Scientist: The target is a VOC domain-containing protein from Myxococcia.

Target sequence: MSSELFDRLGLGPIDQVSYVVENIDRALPNYEALFGPFDVSQNELPDCTIRGQAADCTLKMAIAHSGSMEIELIEVIEGETTHTEHLRAHGEGLHHVRFRVDDIDAKLPELQAEGFETLLYKRFSPEIAFAYVQTPDAIGGSVIELLQL

Starting minibinder: DDDDIKAMDKLIKILARLLDAFKSGKAPNKKDLKQIMMLIYRKYGYYANILIEKIKEAKSSGGSDSDEEEIEEMKEKLIKLKEMMVELEALMSN

In silico complex, binder last:
């Protein structure tokens, strides 16, 4: 990817690395050995858009910090998301890295024009939203997260 | 850093808009609000930890005037953030 395209996308540095696991309680002893203590929470996420369709999900999350980098584990409690797709295709492991964006609704069409595909979108307020986006095959087809906060 | 100060200012603006939305009857639903508050608490905790590290560094290396000024500015913004979070929690309980 050229430096000109990098500047056009304007995504900046990453601030989170996230793993999908089948069960957070089972995973924690191993991940805590590497990353230190995690804080666990569970949230219902109503009114997501998942692959263009209205859907709900419930995610259990564990968060640790490596300096300024968040380390996240995600277990899907209810629903079908990019995480459940990853588990079926690849098993447990690294799922995404996260970028911060100022305006997710402006950024998503720019990414789509470059071959990215929105997998999940959730807006909490005019100021706060996130999305999971699949990268093009040229970048390995992995997932990134955009967070407007 | 100036980037940390700007990020905290942005968070203060977000909280102010949430408080406004709550007072005007346009607050997000309870499930979304729970997630929003968790995100804000995590950011608050992150900046609180940065402040702690900056204070430790200033003490061990003999901090400069600009370090002390930055530390005081971060303290003021964290106090403001905490006050706003407390106000929002009180509104959520009603």
């Amino acid at each position: 990817m050229s430096s000109e395209l990098f500047d056009r996308l304007g995504l900046g540095p990453i601030d989170q690395v996230s793993y999908v696991v089948e069960n957070i309680d089972r995973a924690l002893p191993n991940y805590e050995a590497l990353f230190g203590p995690f804080d666990v929470s569970q949230n219902e996420l109503p009114d997501c858009t998942i692959r263009g369709q209205a859907a709900d999900c419930t995610l259990k999350m564990a968060i640790a910090h490596s300096g300024s980098m968040e380390i996240e584990l995600i277990e899907v409690i209810e629903g079908e998301t990019t995480h459940t797709e990853h588990l079926r295709a690849h098993g447990e492991g690294l799922h995404h890295v996260r970028f911060r964006v100022d305006d997710i609704d402006a950024k998503l069409p720019e990414l789509q024009a470059e071959g990215f595909e929105t997998l999940l979108y959730k807006r909490f307020s005019p100021e706060i939203a996130f999305a999971y986006v699949q990268t093009p095959d040229a970048i390995g087809g992995s997932v990134i997260e955009l967070l407007q906060l | 850093d100036d980037d940390d100060i700007k990020a905290m200012d942005k968070l203060i603006k977000i909280l102010a808009r949430l408080l406004d939305a709550f007072k005007s009857g346009k607050a997000p639903n309870k499930k979304d609000l729970k997630q929003i508050m968790m995100l804000i608490y995590r950011k608050y905790g992150y900046y609180a930890n940065i402040l702690i590290e900056k204070i430790k560094e200033a003490k061990s290396s003999g901090g400069s005037d600009s370090d002390e000024e930055e530390i005081e500015e971060m303290k003021e913004k964290l106090i403001k953030l905490k006050e706003m979070m407390v106000e929002l929690e009180a509104l959520m309980s009603n």

Every structure and binding effect we discuss is predicted by computation rather than measured.

What does Arg17→Asn do in the binder?

Colleague: It is predicted to be neutral. Arg17, in the first helix, rests against target Glu127 and forms a salt bridge with it. Asparagine reaches the same glutamate with a hydrogen bond, which seems an adequate replacement. The starting design remains the parent sequence, our best so far.

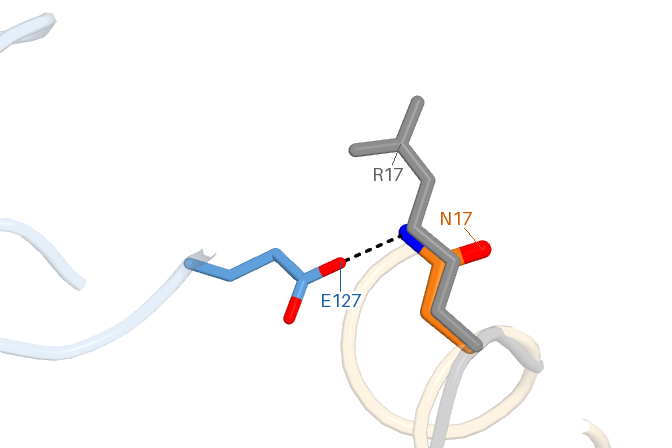
Arg17→Asn beside target Glu127, with the old side chain gray, the new one orange and target residues blue. The close-ups each come from a single predicted structure, whose polar contacts are dashed; the text goes by what most predictions agree on, which may be fewer bonds.

Scientist: What about Lys43→Gln + Tyr46→Ser?

Colleague: The pair is predicted to be beneficial and is carried forward. Both sit in the second helix. Lys43 holds a positive charge near target Arg100, whereas glutamine hydrogen-bonds to that arginine and still contacts target Leu149. Tyr46 lies against target Ser68, which the smaller serine only grazes. Binder Arg42 also gains a salt bridge to target Glu72. Relief of charge repulsion is a plausible cause, though neither substitution is tested alone.

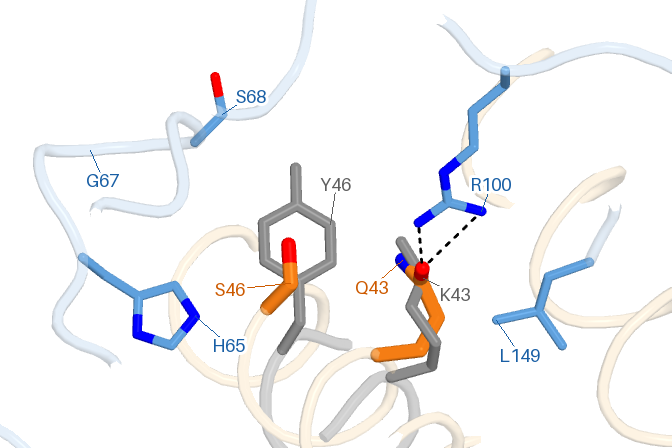
Lys43→Gln + Tyr46→Ser with target His65, Ser68, Arg100 and Leu149.

Scientist: And Ile14→Val + Gln35→Glu?

Colleague: These are predicted to be tolerated, with no gain, so we keep the parent sequence. Valine, in the first helix, preserves the contacts with target Glu127, Ile128 and Leu149. Glutamate, in the second, matches glutamine's hydrogen bond to target Asn43 and its packing against target Leu45 and Phe124. Similar shapes apparently do similar jobs.

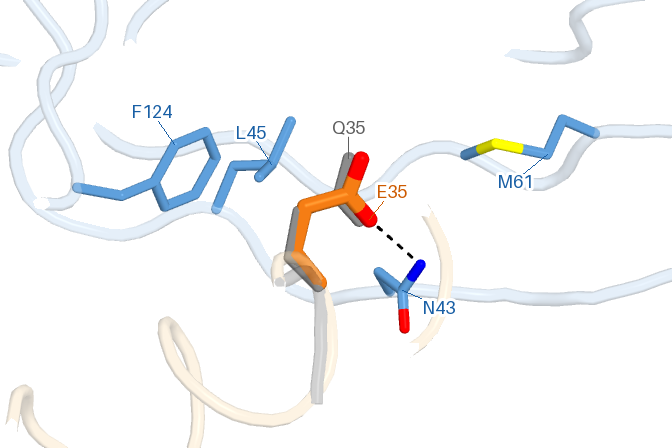
Gln35→Glu among target Asn43, Leu45, Met61 and Phe124.

Scientist: How does Lys34→Glu + Arg42→Asn fare?

Colleague: It scores level with the parent sequence and is set aside. In the second helix, position 34 loses its hydrogen bond to the backbone of target Gln42. Asn42 still touches target Ile63 but gives up the salt bridge to target Glu72. Meanwhile binder Ser46 gains a hydrogen bond to target His65, so gains and losses may cancel.

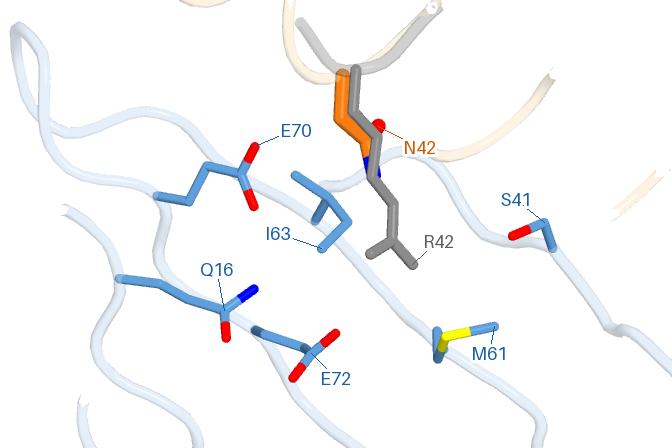
Arg42→Asn near target Ile63, Glu70 and Glu72.

Scientist: What happens with Arg42→Asn alone?

Colleague: It is predicted to stabilize the complex and joins the parent sequence. The salt bridge again disappears, but Asn42 now nestles against target Ile63 and Glu70, and its backbone hydrogen-bonds to target His65. Binder Ser46 bonds to that histidine through both backbone and side chain. A shorter residue may let the helix settle closer. The comparison also suggests that Lys34→Glu offsets this benefit in the previous round.

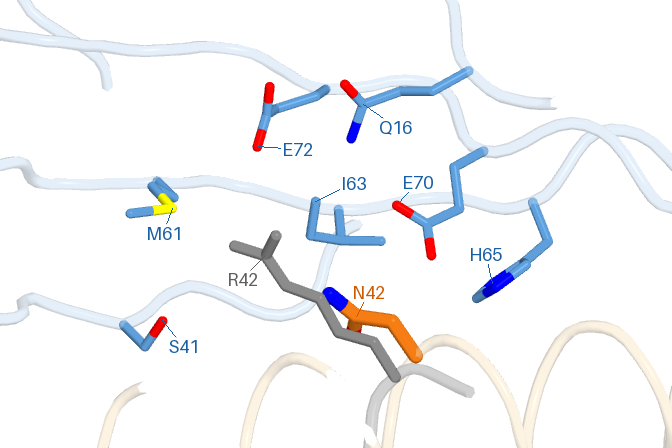
Arg42→Asn with target Ile63, His65, Glu70 and Glu72.

Scientist: Then Asn42→Met?

Colleague: That is predicted to be strongly deleterious, so asparagine stays. Methionine keeps the contact with target Ile63 but loses target Glu70, and the backbone bonds from binder positions 42 and 46 to target His65 both vanish. This partly polar site seems to suit a compact polar residue. Methionine is long like arginine, without a charge to compensate.

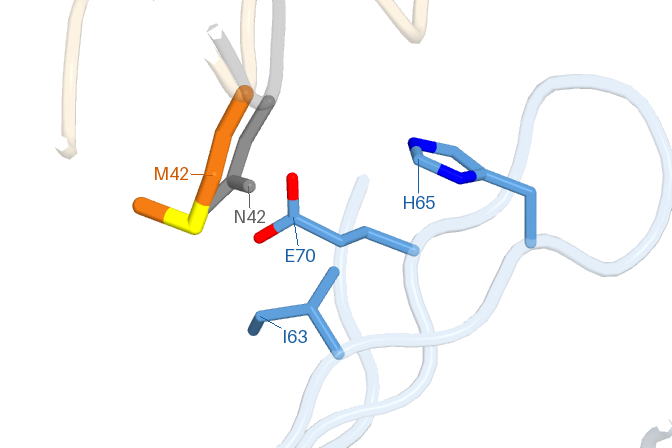
Asn42→Met beside target Ile63, His65 and Glu70.

Scientist: What comes of Lys31→Arg + Leu39→Glu + Asn42→Gln + Asn49→Leu?

Colleague: The set scores far below the parent sequence and is dropped. No reliable binding arrangement emerges, so I can describe only the old contacts along the second helix. Lys31 pairs with target Glu44, Asn42 bonds to target His65, and Asn49 bonds to the backbone of target Gly67. Leu39 lies at the edge of target Phe124, Ile128, Leu147 and Leu149. A charge among those hydrophobic residues could be costly, but any of the four substitutions might contribute.

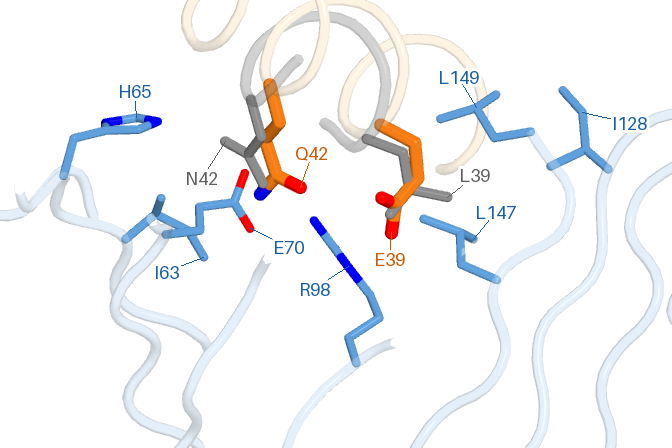
Asn42→Gln and Leu39→Glu with target Ile63, His65, Glu70, Ile128, Leu147 and Leu149.

Scientist: And Asn94→Gln?

Colleague: The prediction is neutral, and the parent sequence stands. This is the binder's last residue, and neither amide makes lasting contact with the target.

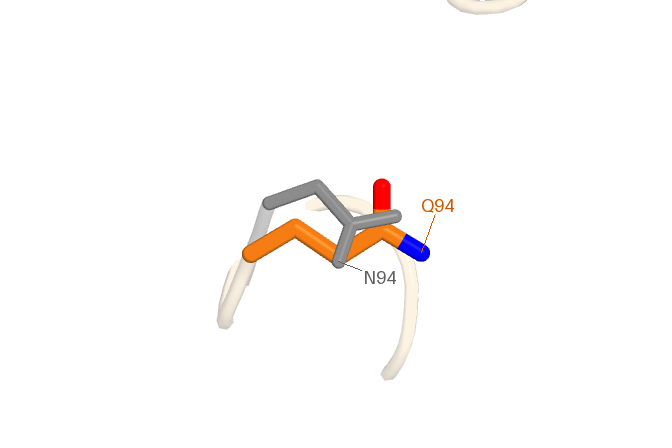
Asn94→Gln, with no target residue near enough to draw.

Scientist: What does Leu18→His do?

Colleague: It is predicted to be advantageous, and we keep it. Leu18, in the first helix, has no consistent target partner. Histidine hydrogen-bonds to target Ser125 and leans on target Ile128, while binder Ile14 regains contact with target Glu127. A ring that can both pack and hydrogen-bond probably suits this mix of polar and hydrophobic neighbors.

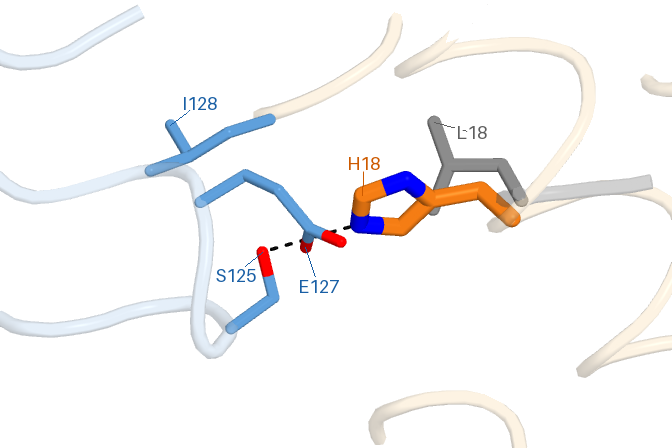
Leu18→His near target Ser125, Glu127 and Ile128.

Scientist: How about Leu33→Met + Gly45→Gln?

Colleague: Their predicted effect is neutral, so neither is adopted in this round. Both are in the second helix, where position 33 stays clear of the target. Gln45 rests against target His65, which glycine hardly reaches, but binder Ser46 loses its backbone bond to that histidine. It may be an even trade.

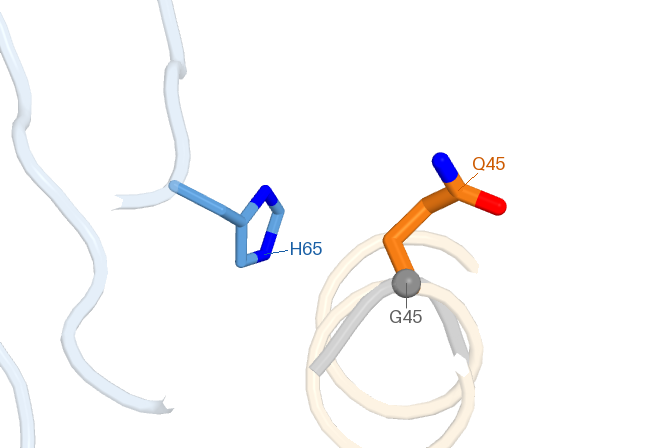
Gly45→Gln beside target His65.

Scientist: And Asp32→Val + Ser46→Gln?

Colleague: Together they are predicted to destabilize the complex severely, and are discarded. In the parent sequence, Asp32 on the second helix forms a salt bridge with target Lys122 and touches target Phe124, while Ser46 hydrogen-bonds to target His65. The variant has no dependable placement. Valine cannot pair with a charge, and glutamine may be too long for the serine's spot, but I cannot separate the effects.

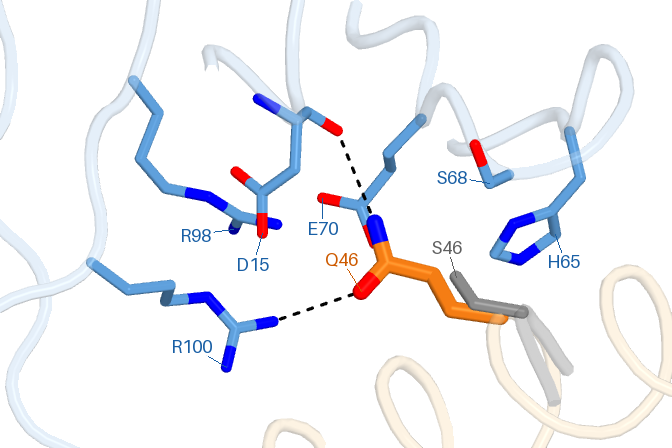
Ser46→Gln with target His65, Ser68 and Glu70.

Scientist: What about Arg17→Pro + Lys31→Ala + Gln43→Arg + Asn94→Gln?

Colleague: This scores below the parent sequence and is not kept. Pro17 and Ala31 give up salt bridges to target Glu127 and Glu44, respectively. Binder His18 also loses its contacts, perhaps because proline distorts the first helix. Arg43 gains salt bridges to target Asp15 and Glu70, but sits near the like charges of target Arg98 and Arg100. Position 94 remains uninvolved, and no single culprit is established.

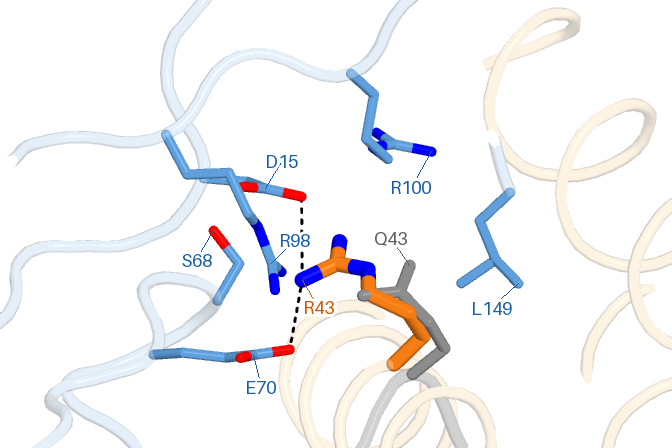
Gln43→Arg among target Asp15, Glu70, Arg98, Arg100 and Leu149.

Scientist: How does Ala21→Arg + Gln35→Met + Gly45→Gln + Lys59→Glu turn out?

Colleague: It is predicted to be beneficial, and all four enter the parent sequence. Arg21 reaches from the first helix to target Pro126 and forms a salt bridge with target Glu127, where alanine has no steady contact. Met35 gives up a hydrogen bond to target Asn43 but adds target Met61 to its packing against target Leu45 and Phe124, a natural setting for a flexible hydrophobic chain. Gln45 makes the same trade at target His65 as before, and position 59 stays off the interface. Arg21 and Met35 are plausible contributors, though neither is isolated.

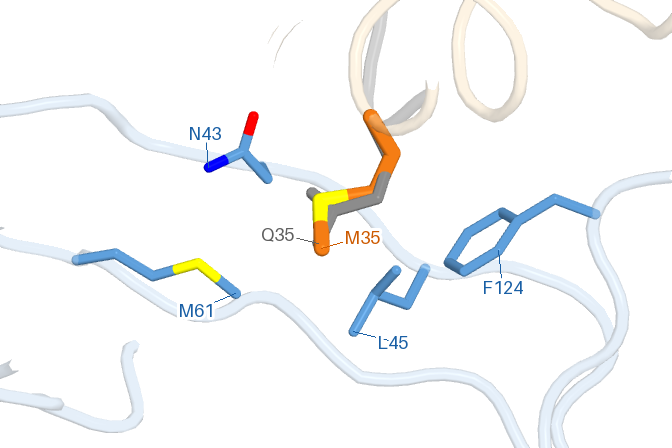
Gln35→Met among target Asn43, Leu45, Met61 and Phe124.

Scientist: And Glu73→Gln?

Colleague: It is predicted to be neutral, leaving the parent sequence unchanged. Position 73 lies in the third helix, and neither residue engages the target.

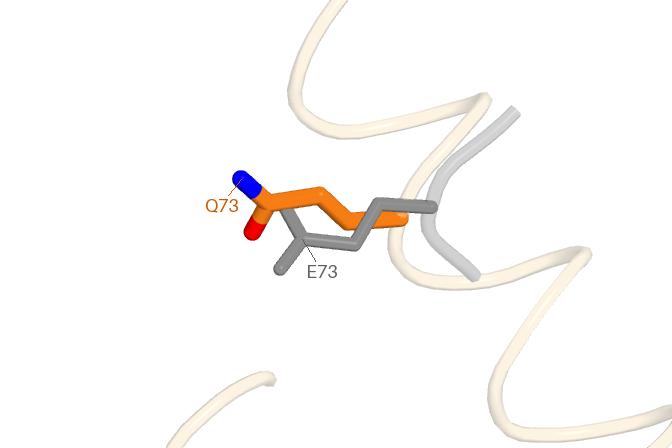
Glu73→Gln, with no target residue within drawing range.

Scientist: What of Arg17→Lys + His18→Leu + Met38→Asn + Gln43→Arg?

Colleague: The combination is predicted to be tolerated without improvement, so it is not retained. Lys17 preserves the salt bridge to target Glu127, while Leu18 loses histidine's contacts. Asn38, in the second helix, exchanges packing on target Met61 for hydrogen bonds to target Ser41 and Asn43. Arg43 again meets both acidic and basic target residues. The new polar contacts may make up for losing His18.

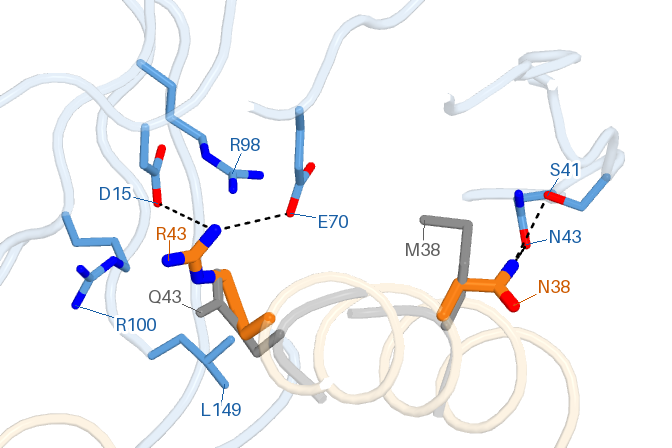
Gln43→Arg and Met38→Asn with target Asp15, Ser41, Asn43, Glu70, Arg98 and Arg100.

Scientist: What happens with Lys10→Leu + Pro28→Arg + Asp32→Leu + Asn49→Leu?

Colleague: It is predicted to be highly damaging and is rejected. The binder docks differently. Gone are Lys10's salt bridge to target Asp102, Asp32's to target Lys122, and Asn49's bond to target Gly67. Instead, Arg28, in a binder loop, bonds to the backbone of target Gly140, and Leu32 meets target Leu94 and Ser142. Removing several polar anchors at once may leave too little to fix the original orientation.

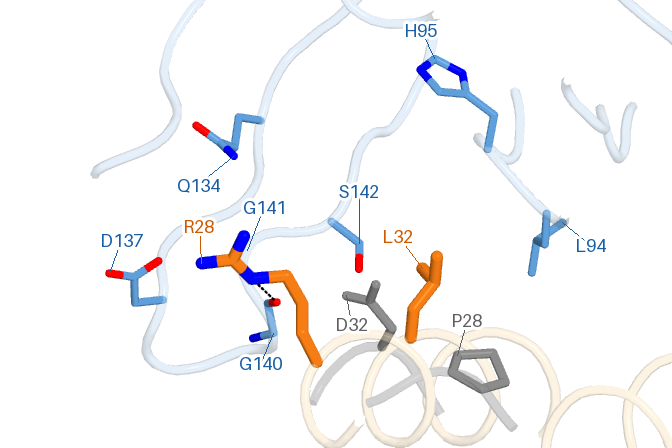
Asp32→Leu and Pro28→Arg near target Leu94, Gly140, Gly141 and Ser142, with the old binder overlaid on the variant's pose.

Scientist: And Asp32→Leu + Ile36→Arg?

Colleague: That scores far below the parent sequence and is also dropped. No trustworthy complex is predicted. Leucine cannot form Asp32's salt bridge to target Lys122, and Ile36, one helical turn along, normally packs against target Phe124 and Ile128. A long charged arginine probably fits that hydrophobic spot poorly, though either substitution could be responsible.

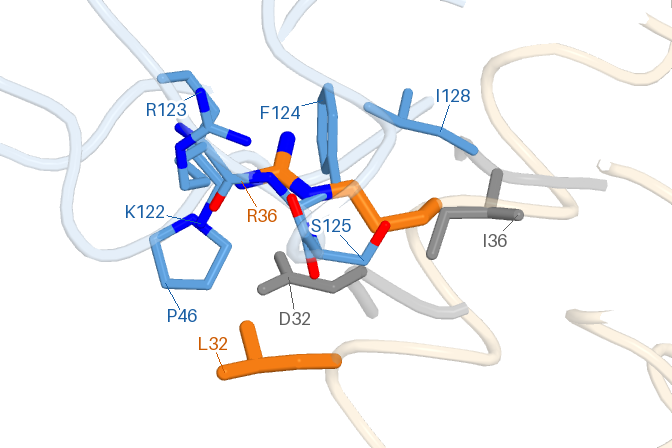
Ile36→Arg and Asp32→Leu near target Lys122, Phe124 and Ile128, with the variant overlaid on the parent sequence's pose.

Scientist: Which design comes out best overall?

Colleague: The one carrying Leu18→His + Ala21→Arg + Gln35→Met + Arg42→Asn + Lys43→Gln + Gly45→Gln + Tyr46→Ser + Lys59→Glu. It scores far above the start, and its interface is predicted with confidence.

Final sequence: DDDDIKAMDKLIKILARHLDRFKSGKAPNKKDLKMIMMLIYNQYQSYANILIEKIKEAESSGGSDSDEEEIEEMKEKLIKLKEMMVELEALMSN

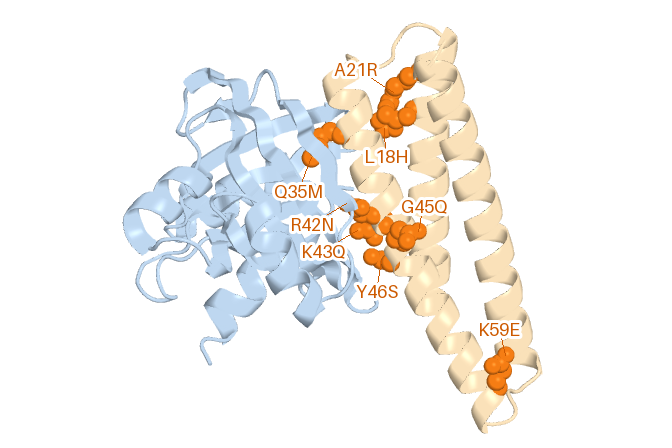
The final complex, with the target pale blue, the binder pale orange and side chains that differ from the start as orange spheres.

Scientist: So what does this target want from a binder?

Colleague: The predictions favor two helices with hydrophobic contacts bordered by polar ones. Binder Ile14, Met35, Ile36, Met38 and Leu39 cover target Leu45, Met61, Phe124, Ile128 and Leu149. On the first helix, His18 supplies a hydrogen-bonding ring beside target Ser125, and positive residues at 17 and 21 face target Glu127, although 17 also accepts asparagine.

On the second helix, they favor compact polar Asn42 and Ser46 by target His65, and uncharged Gln43 by target Arg100, with arginine tolerated there in one combination. Binder Lys10, Lys31 and Asp32 complement target Asp102, Glu44 and Lys122, while binder Lys34 and Asn49 bond to the target's backbone.

The clearest thing to avoid is methionine at 42. Every variant lacking Asp32 is also predicted to fare far worse, though each carries other substitutions. With the same caveat, the predictions argue against charges at 36 and 39, proline at 17 and leucine at 49.